# Side-chain replacements in a minibinder against salivary cystatin-L2

The target is salivary cystatin-L2, a cysteine protease inhibitor from the tick Ixodes scapularis.

Target sequence: ELALRGGYRERSNQDDPEYLELAHYATSTWSAQQPGKTHFDTVVEVLKVETQTVAGTNYRLTLKVAESTCELTSTYNKDTCQANANAAQRTCTTVIYRNLQGEKSISSFECAAA

The binder has 86 residues in three helices and starts as: MSEELEKKLDIIEERLEDVSEWAREMAKENGLSDETKERLEEIAADFARRRASIVEEYEDDEDKAADLVIEAIEELRRQLEEAFNQ

Backbone model:
């Protein structure tokens, strides 16, 4: 796919801390907004990272997510909010925009059924 | 054949990354008014529209499209410099 058309490019350095931070940002934030949730979701695994360079950057992340041990009444922390041992895992795709000022926003978050 | 085009595509990505990094540093150093934040968003949106228009219009001439996108990136940088100096 030609980068000139503004298509997404898959990144080979998927362990980069920036991508993991974005994954946790999107997963915790989106889950907190979902009706009926009592706990944050957390990232089990980053399956794919794609980026699209615009004026700013779009990140399209494919993730395995699961319910965490952290209640929504607490503060999410990626290092302590572990996935519940028996929680069903789901594959989700999220698009995060980081503007020229570095501010993040979630453009979309969709999950397949477990 | 596509080696020249590949180099131009690399330049495009590199310069957009450079502009984004530079803008982030400028925003961090200066603190931004709401007016300036709105201007930056407008400039980013205008660039996105210009890039899409170029790619669509020059669908059959990718080499020319790449040249025009490079020019658009230079204008993007100029507009951002102007906005930060308001």
């Amino acid at each position: 796919e030609l980068a000139l058309r503004g298509g997404y490019r898959e990144r080979s350095n998927q362990d980069d801390p920036e991508y993991l931070e974005l994954a946790h940002y999107a997963t915790s934030t989106w889950s907190a907004q979902q009706p009926g949730k009592t706990h944050f979701d957390t990232v089990v695994e980053v399956l794919k990272v794609e980026t699209q360079t615009v004026a700013g950057t779009n990140y399209r992340l494919t993730l395995k997510v699961a319910e965490s041990t952290c209640e929504l009444t607490s503060t999410y922390n990626k290092d302590t909010c572990q996935a519940n041992a028996n929680a069903a895992q789901r594959t989700c795709t999220t698009v995060i925009y980081r503007n020229l000022q570095g501010e993040k926003s979630i453009s979309s978050f969709e999950c397949a059924a477990a | 054949m596509s080696e020249e085009l590949e180099k131009k595509l690399d330049i495009i990505e590199e310069r957009l990354e450079d502009v984004s990094e530079w803008a982030r540093e400028m925003a961090k150093e200066n603190g931004l008014s709401d007016e300036t934040k709105e201007r930056l968003e407008e400039i980013a949106a205008d660039f996105a529209r210009r890039r899409a228009s170029i790619v669509e219009e020059y669908e059959d001439d990718e080499d020319k499209a790449a040249d025009l996108v490079i020019e658009a990136i230079e204008e993007l940088r100029r507009q951002l410099e102007e906005a930060f100096n308001q």

The site on the target spans the N-terminal segment (Leu2 to Arg9), a hairpin from Thr53 to Tyr59, and a second hairpin from Tyr97 to Glu103. All structures and changes in binding described here are computed, and none is confirmed by measurement. Each design is compared with the working design, the best one so far.

## Design 1: A44G

With A44G, the predicted affinity of the binder for the target falls. Binder Ala44, in helix 2, only grazes target Ala55, Tyr97 and Leu100, and the glycine variant cannot be placed reliably. Glycine may loosen the helix, since it favors a flexible backbone. Ala44 stays.

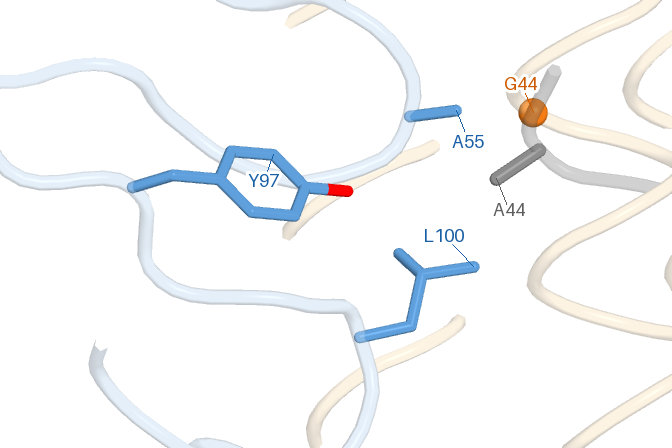
A44G near target Ala55, Tyr97 and Leu100, with the old side chain gray, the new residue orange and the target's residues blue. These views use one predicted model apiece and draw its polar contacts as dashes; the description keeps to bonds found in a majority of the models.

## Design 2: K37Y

Should K37Y be adopted, the target is expected to be held far more weakly. Binder Lys37, in helix 2, forms a salt bridge with target Glu103, and the tyrosine variant has no trustworthy binding geometry. Binder Glu41 also lies near that glutamate, so removing the positive charge probably both costs an attraction and exposes a repulsion. Lys37 stays.

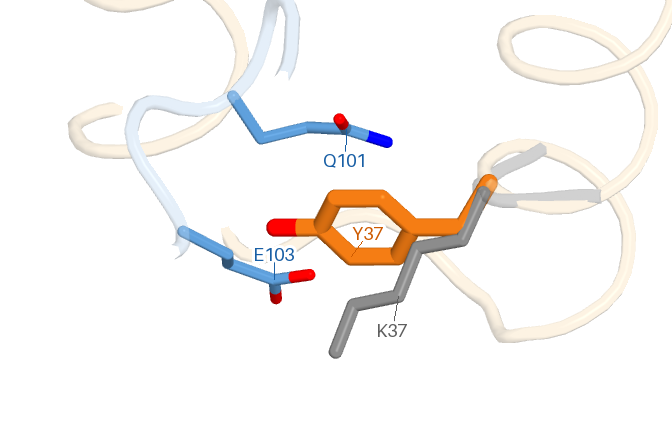
K37Y laid onto the earlier design's pose, with target Gln101 and Glu103.

## Design 3: F47Y+R51K

In this binder, F47Y+R51K boosts predicted binding. In helix 2, the ring at position 47 just brushes target Ala55 before and after. Binder Arg51 hydrogen-bonds to the backbone of target Ala3 and Thr53, whereas lysine merely skims target Leu4. The contacts do not explain the gain, and neither replacement is tested alone. Both enter the working design.

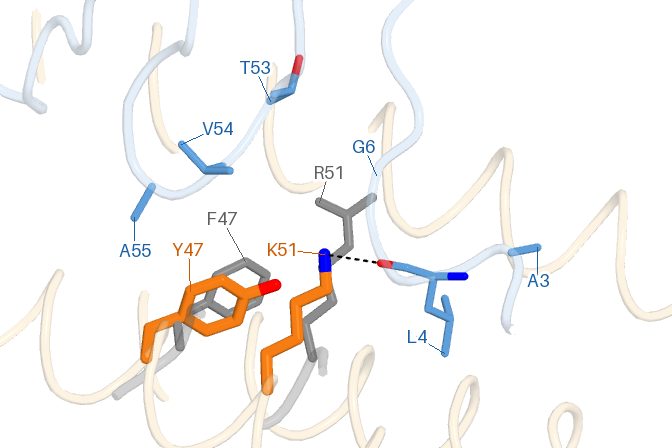
F47Y+R51K with target Ala3, Leu4, Thr53 and Ala55.

## Design 4: A23S

Versus the working design, A23S is predicted to bind better. Binder Ala23, in helix 1, rests against target Leu100. Serine keeps that contact and adds a hydrogen bond to the leucine's backbone, so the hydroxyl probably anchors the loop with little added bulk. Nearby, binder Ser20 and Arg24 settle against target Gly56, and the arginine gains a hydrogen bond to target Thr57, while binder Val55 leaves target Leu2. Ser23 is carried forward.

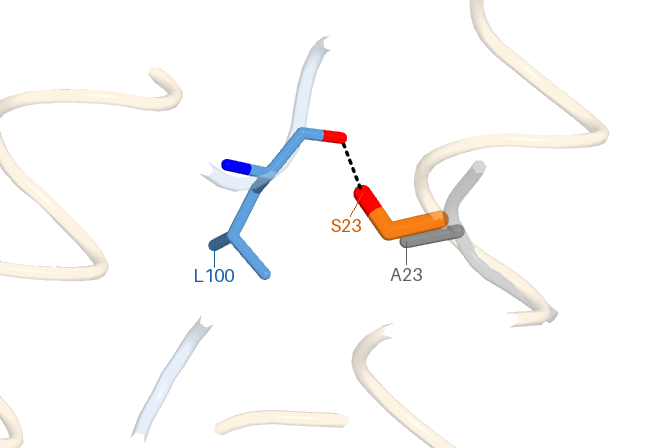
A23S beside target Leu100.

## Design 5: L9S+R24K+Y47W

With L9S+R24K+Y47W, the computed affinity falls. Binder Leu9 covers target Ala3 and Leu4; serine instead meets target Leu2 and bonds to the Ala3 backbone. Lysine at binder position 24 loses arginine's hydrogen bonds to target Thr57 and the backbone of Arg98 and Asn99. Binder Trp47 gains packing against target Val54 and Ala55, but the losses seem to outweigh it. All three are dropped.

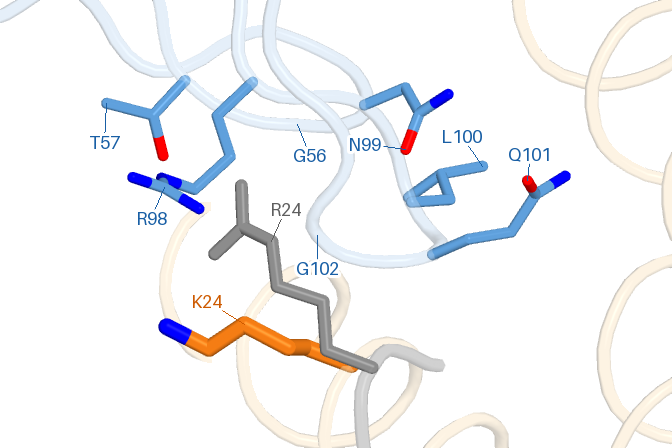
R24K with target Thr57, Arg98, Asn99 and Leu100.

## Design 6: E13Q+A44L+A65I

Should E13Q+A44L+A65I be adopted, the modelled hold on the target will be much weaker. Binder Glu13 pairs with target Arg9 and hydrogen-bonds to target Thr53. Binder Ala44 now sits against target Leu100, and binder Ala65 lies at the fringe of target Leu4. The variant yields no dependable complex, so lost charge pairing and crowding by the larger side chains are only possible causes. The working design is unchanged.

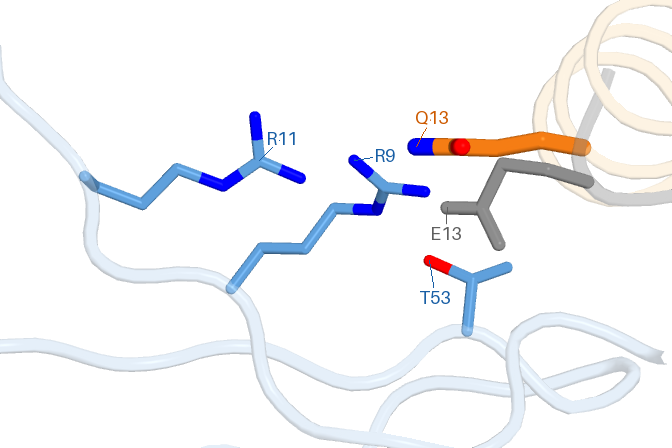
E13Q with target Arg9, Arg11 and Thr53.

## Design 7: S20V+V55I+E62Q

In this binder, S20V+V55I+E62Q is predicted to boost binding. Binder Ser20 hydrogen-bonds to the backbone of target Val54 and Gly56; valine gives up those bonds and lies against Gly56 and Leu100, spanning both target hairpins. Binder Ile55 reaches target Ala3 as well as Leu4, while position 62 stays peripheral. Binder Glu17 gains a salt bridge with target Arg9, although binder Arg24 and Ala44 lose some packing. Better nonpolar fit is a plausible cause, but the contributions cannot be separated. All three are carried forward.

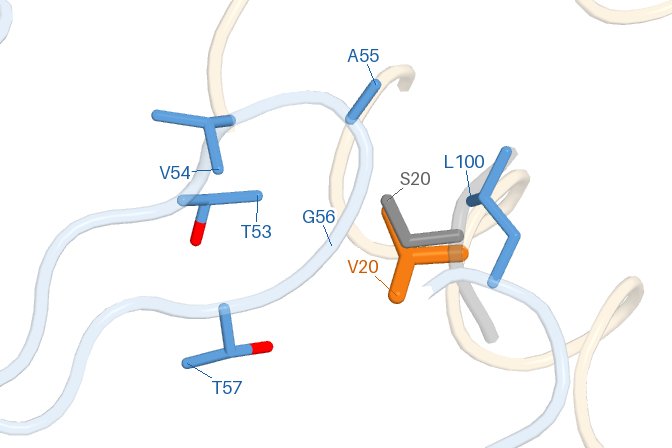
S20V with target Val54, Gly56 and Leu100.

## Design 8: R24L+V69I

Versus the working design, R24L+V69I binds about equally well in the prediction. Binder Arg24 hydrogen-bonds to target Thr57 and the backbone from Arg98 to Leu100, whereas leucine simply leans on target Gln101. Binder position 69, in helix 3, meets target Leu4 with either side chain. Packing may offset the lost bonds, whose polar groups are costly to remove from water. Neither replacement is kept.

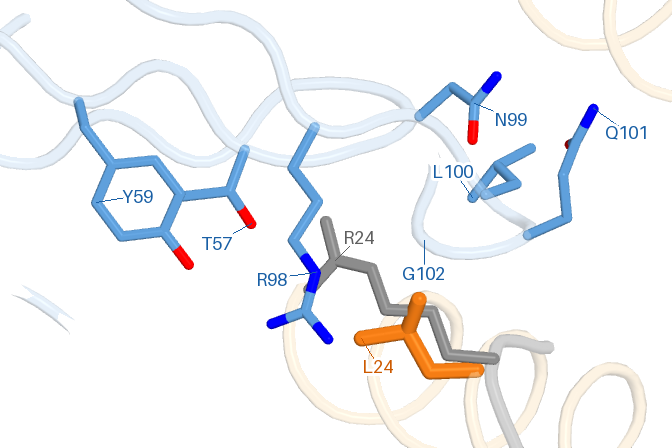
R24L with target Thr57, Arg98, Leu100 and Gln101.

## Design 9: E13K+V20I+A66R

With E13K+V20I+A66R, the expected affinity falls. Lysine at binder position 13 turns the salt bridge with target Arg9 into a close approach of two positive charges. Binder Ile20 keeps valine's contacts with target Gly56 and Leu100, and position 66 hardly reaches target Leu4 in either form. The charge reversal is the likeliest cause, though it is not isolated. The set is dropped.

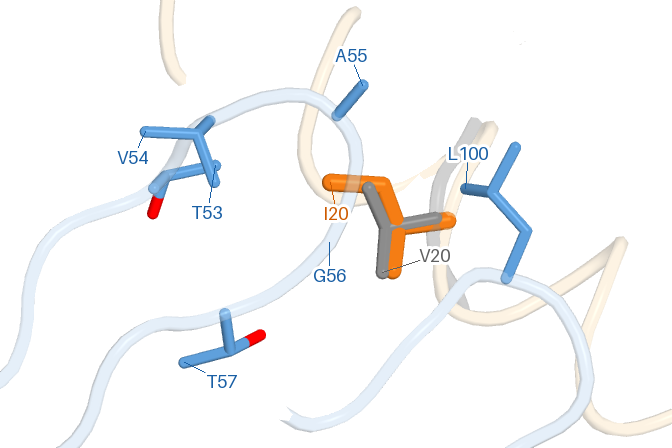
V20I with target Ala55, Gly56 and Leu100.

## Design 10: S23A+R24L+A65G

Should S23A+R24L+A65G be adopted, the target is predicted to be held more weakly. Binder Ala23 still touches target Leu100 but lacks serine's hydrogen bond. Binder Leu24 trades arginine's bonds for packing against target Leu100 and Gln101, and position 65 remains marginal. Since Leu24 is tolerated in design 8, suspicion falls on the missing hydroxyl or on glycine softening helix 3. None is retained.

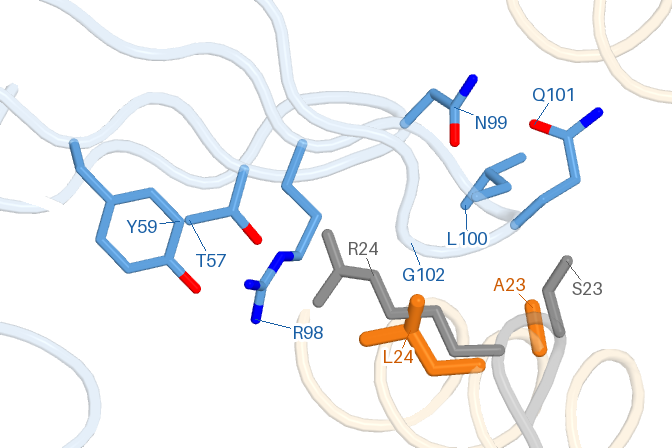
S23A+R24L with target Thr57, Leu100 and Gln101.

## Design 11: L16Y+V20K+R77Y

In this binder, L16Y+V20K+R77Y sharply reduces modelled binding. Binder Leu16 fits against target Thr53 and Val54; tyrosine reaches from Thr53 to Leu100 and bonds to the backbone of target Ala55 and Gly56. Binder Lys20 loses valine's contact with target Gly56, and position 77 has no lasting contact either way. The binder shifts, making new polar contacts but breaking the bridge between its Glu17 and target Arg9. Bulk and charge in this snug central patch probably force the move. The working design stands.

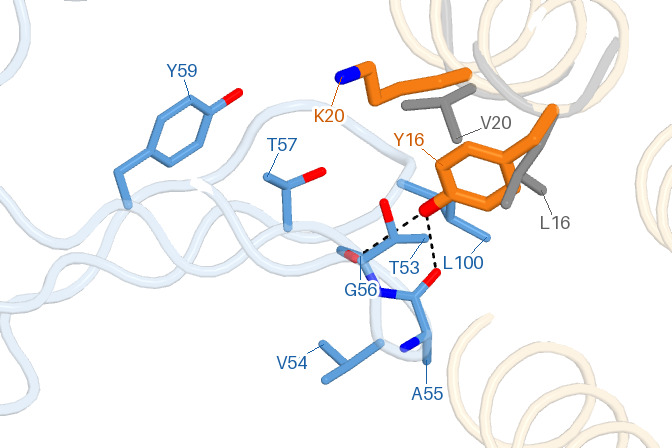
L16Y+V20K, with the old binder laid onto the new pose, beside target Thr53 to Thr57 and Leu100.

## Design 12: R24K

Versus the working design, R24K is computed to bind worse. Binder Lys24 keeps the hydrogen bond to target Thr57 and the packing against target Arg98 and Gly102, but loses the bonds to the backbone of Arg98 and Asn99. Charge alone therefore seems insufficient. Lysine may pay the cost of burying a charge without the spread of hydrogen bonds that arginine offers, a cost that neutral leucine avoids. Arg24 stays.

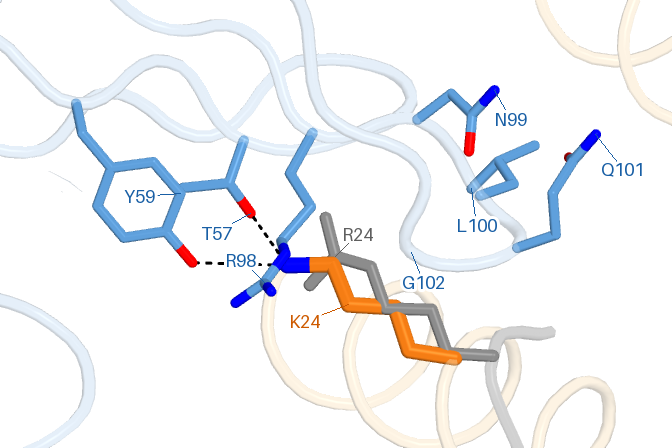
R24K with target Thr57, Arg98, Asn99 and Gly102.

## Design 13: E13I+R24T

With E13I+R24T, the predicted affinity drops. Binder Ile13 cannot form glutamate's salt bridge and scarcely meets target Arg9. Of arginine's contacts, binder Thr24 retains only the main-chain hydrogen bond to target Leu100. Helix 1 thus loses two polar attachments at once, and either could account for the decline. Both replacements are discarded.

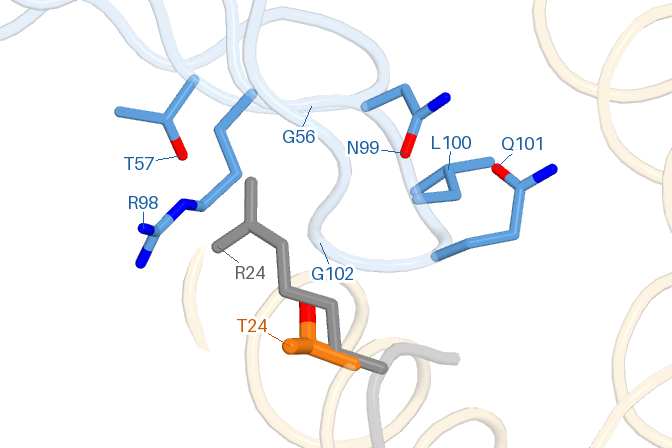
R24T with target Thr57, Arg98, Asn99 and Leu100.

## Design 14: R24L+E25K

Should R24L+E25K be adopted, the target is expected to be held about as tightly. Binder Leu24 again exchanges hydrogen bonds for packing, here against target Leu100 and Gln101. Position 25 makes no consistent contact with either charge, and binder Glu13 gains a salt bridge with target Arg5. As in design 8, leucine appears a workable substitute, though it is never tried alone. The working design is unchanged.

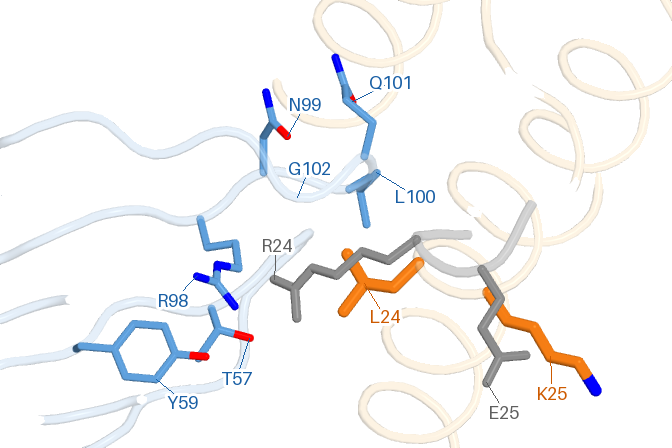
R24L+E25K with target Thr57, Leu100 and Gln101.

## Design 15: E75D+L80I

In this binder, E75D+L80I does not appreciably alter predicted binding. In helix 3, position 75 stays off the interface, and Ile80 meets target Leu100 as leucine does. Packing increases around target Ala55 and Leu100, while binder Ile55 slips off target Ala3. Both replacements conserve side-chain chemistry, which probably explains the even result. Neither is adopted.

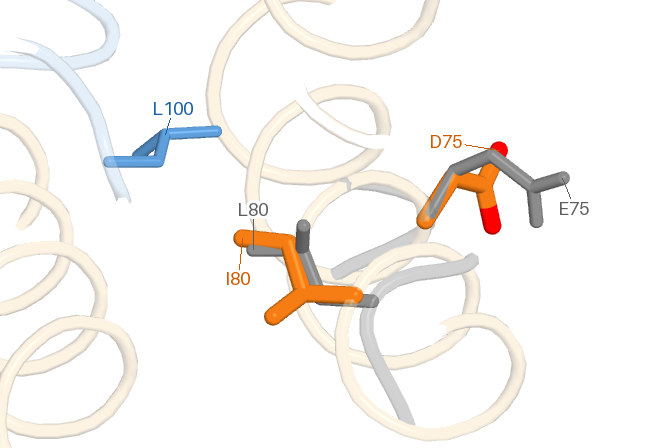
E75D+L80I with target Leu100.

## Design 16: L9V+S23A+R24F

Versus the working design, L9V+S23A+R24F is predicted to bind worse. Binder Val9 preserves leucine's contacts with target Leu4 and Arg5. Binder Ala23 loses the hydrogen bond and most of the contact with target Leu100, and binder Phe24 lies across target Gly56, Thr57, Arg98 and Leu100 without hydrogen bonding. Binder Glu13 also switches from target Arg9 to Arg5. As in design 10, leaving the target loop unbonded by both positions 23 and 24 may be the cost. The set is dropped.

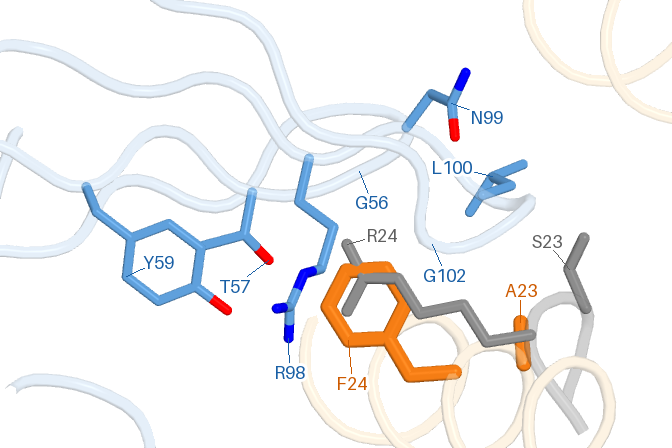
S23A+R24F with target Gly56, Thr57, Arg98 and Leu100.

## The final design

The best overall is design 7, which carries S20V+A23S+F47Y+R51K+V55I+E62Q relative to the start. It is predicted to bind far better than the starting design, and its interface is modelled with confidence.

Final sequence: MSEELEKKLDIIEERLEDVVEWSREMAKENGLSDETKERLEEIAADYARRKASIIEEYEDDQDKAADLVIEAIEELRRQLEEAFNQ

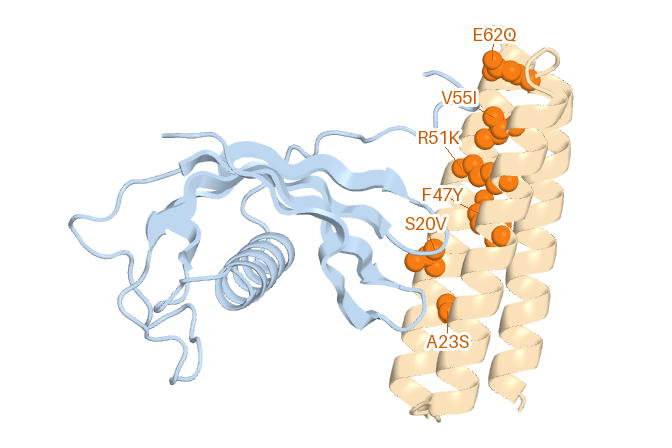
The whole final complex, with the target pale blue, the binder pale orange and the side chains that differ from the start as orange spheres.

## What this target wants from a binder

The predictions favor an interface carried mainly by helix 1. At its center, aliphatic binder Leu16 and Val20 cover the turn from target Thr53 to Gly56. Binder Val20, Ser23 and Leu80 surround target Leu100, and the serine, which bonds to that residue's backbone, is the one improvement shown in isolation. At binder position 24, arginine is favored over lysine, and leucine appears tolerated when Ser23 is present.

On the flanks, the predictions favor complementary charges: binder Glu13 and Glu17 face target Arg9, binder Asp10 faces target Arg5, and binder Lys37 faces target Glu103. Nonpolar binder Leu9, Ile55 and Val69 enclose target Leu4, while binder Ala27, Leu32 and Leu40 cradle target Gln101, although several of these positions are never varied.

Single replacements argue against tyrosine at binder position 37 and glycine at 44. With less certainty, because the evidence comes from combinations, the predictions also disfavor removing the acid at 13, returning to alanine at 23, and placing bulky or charged side chains at 16 and 20.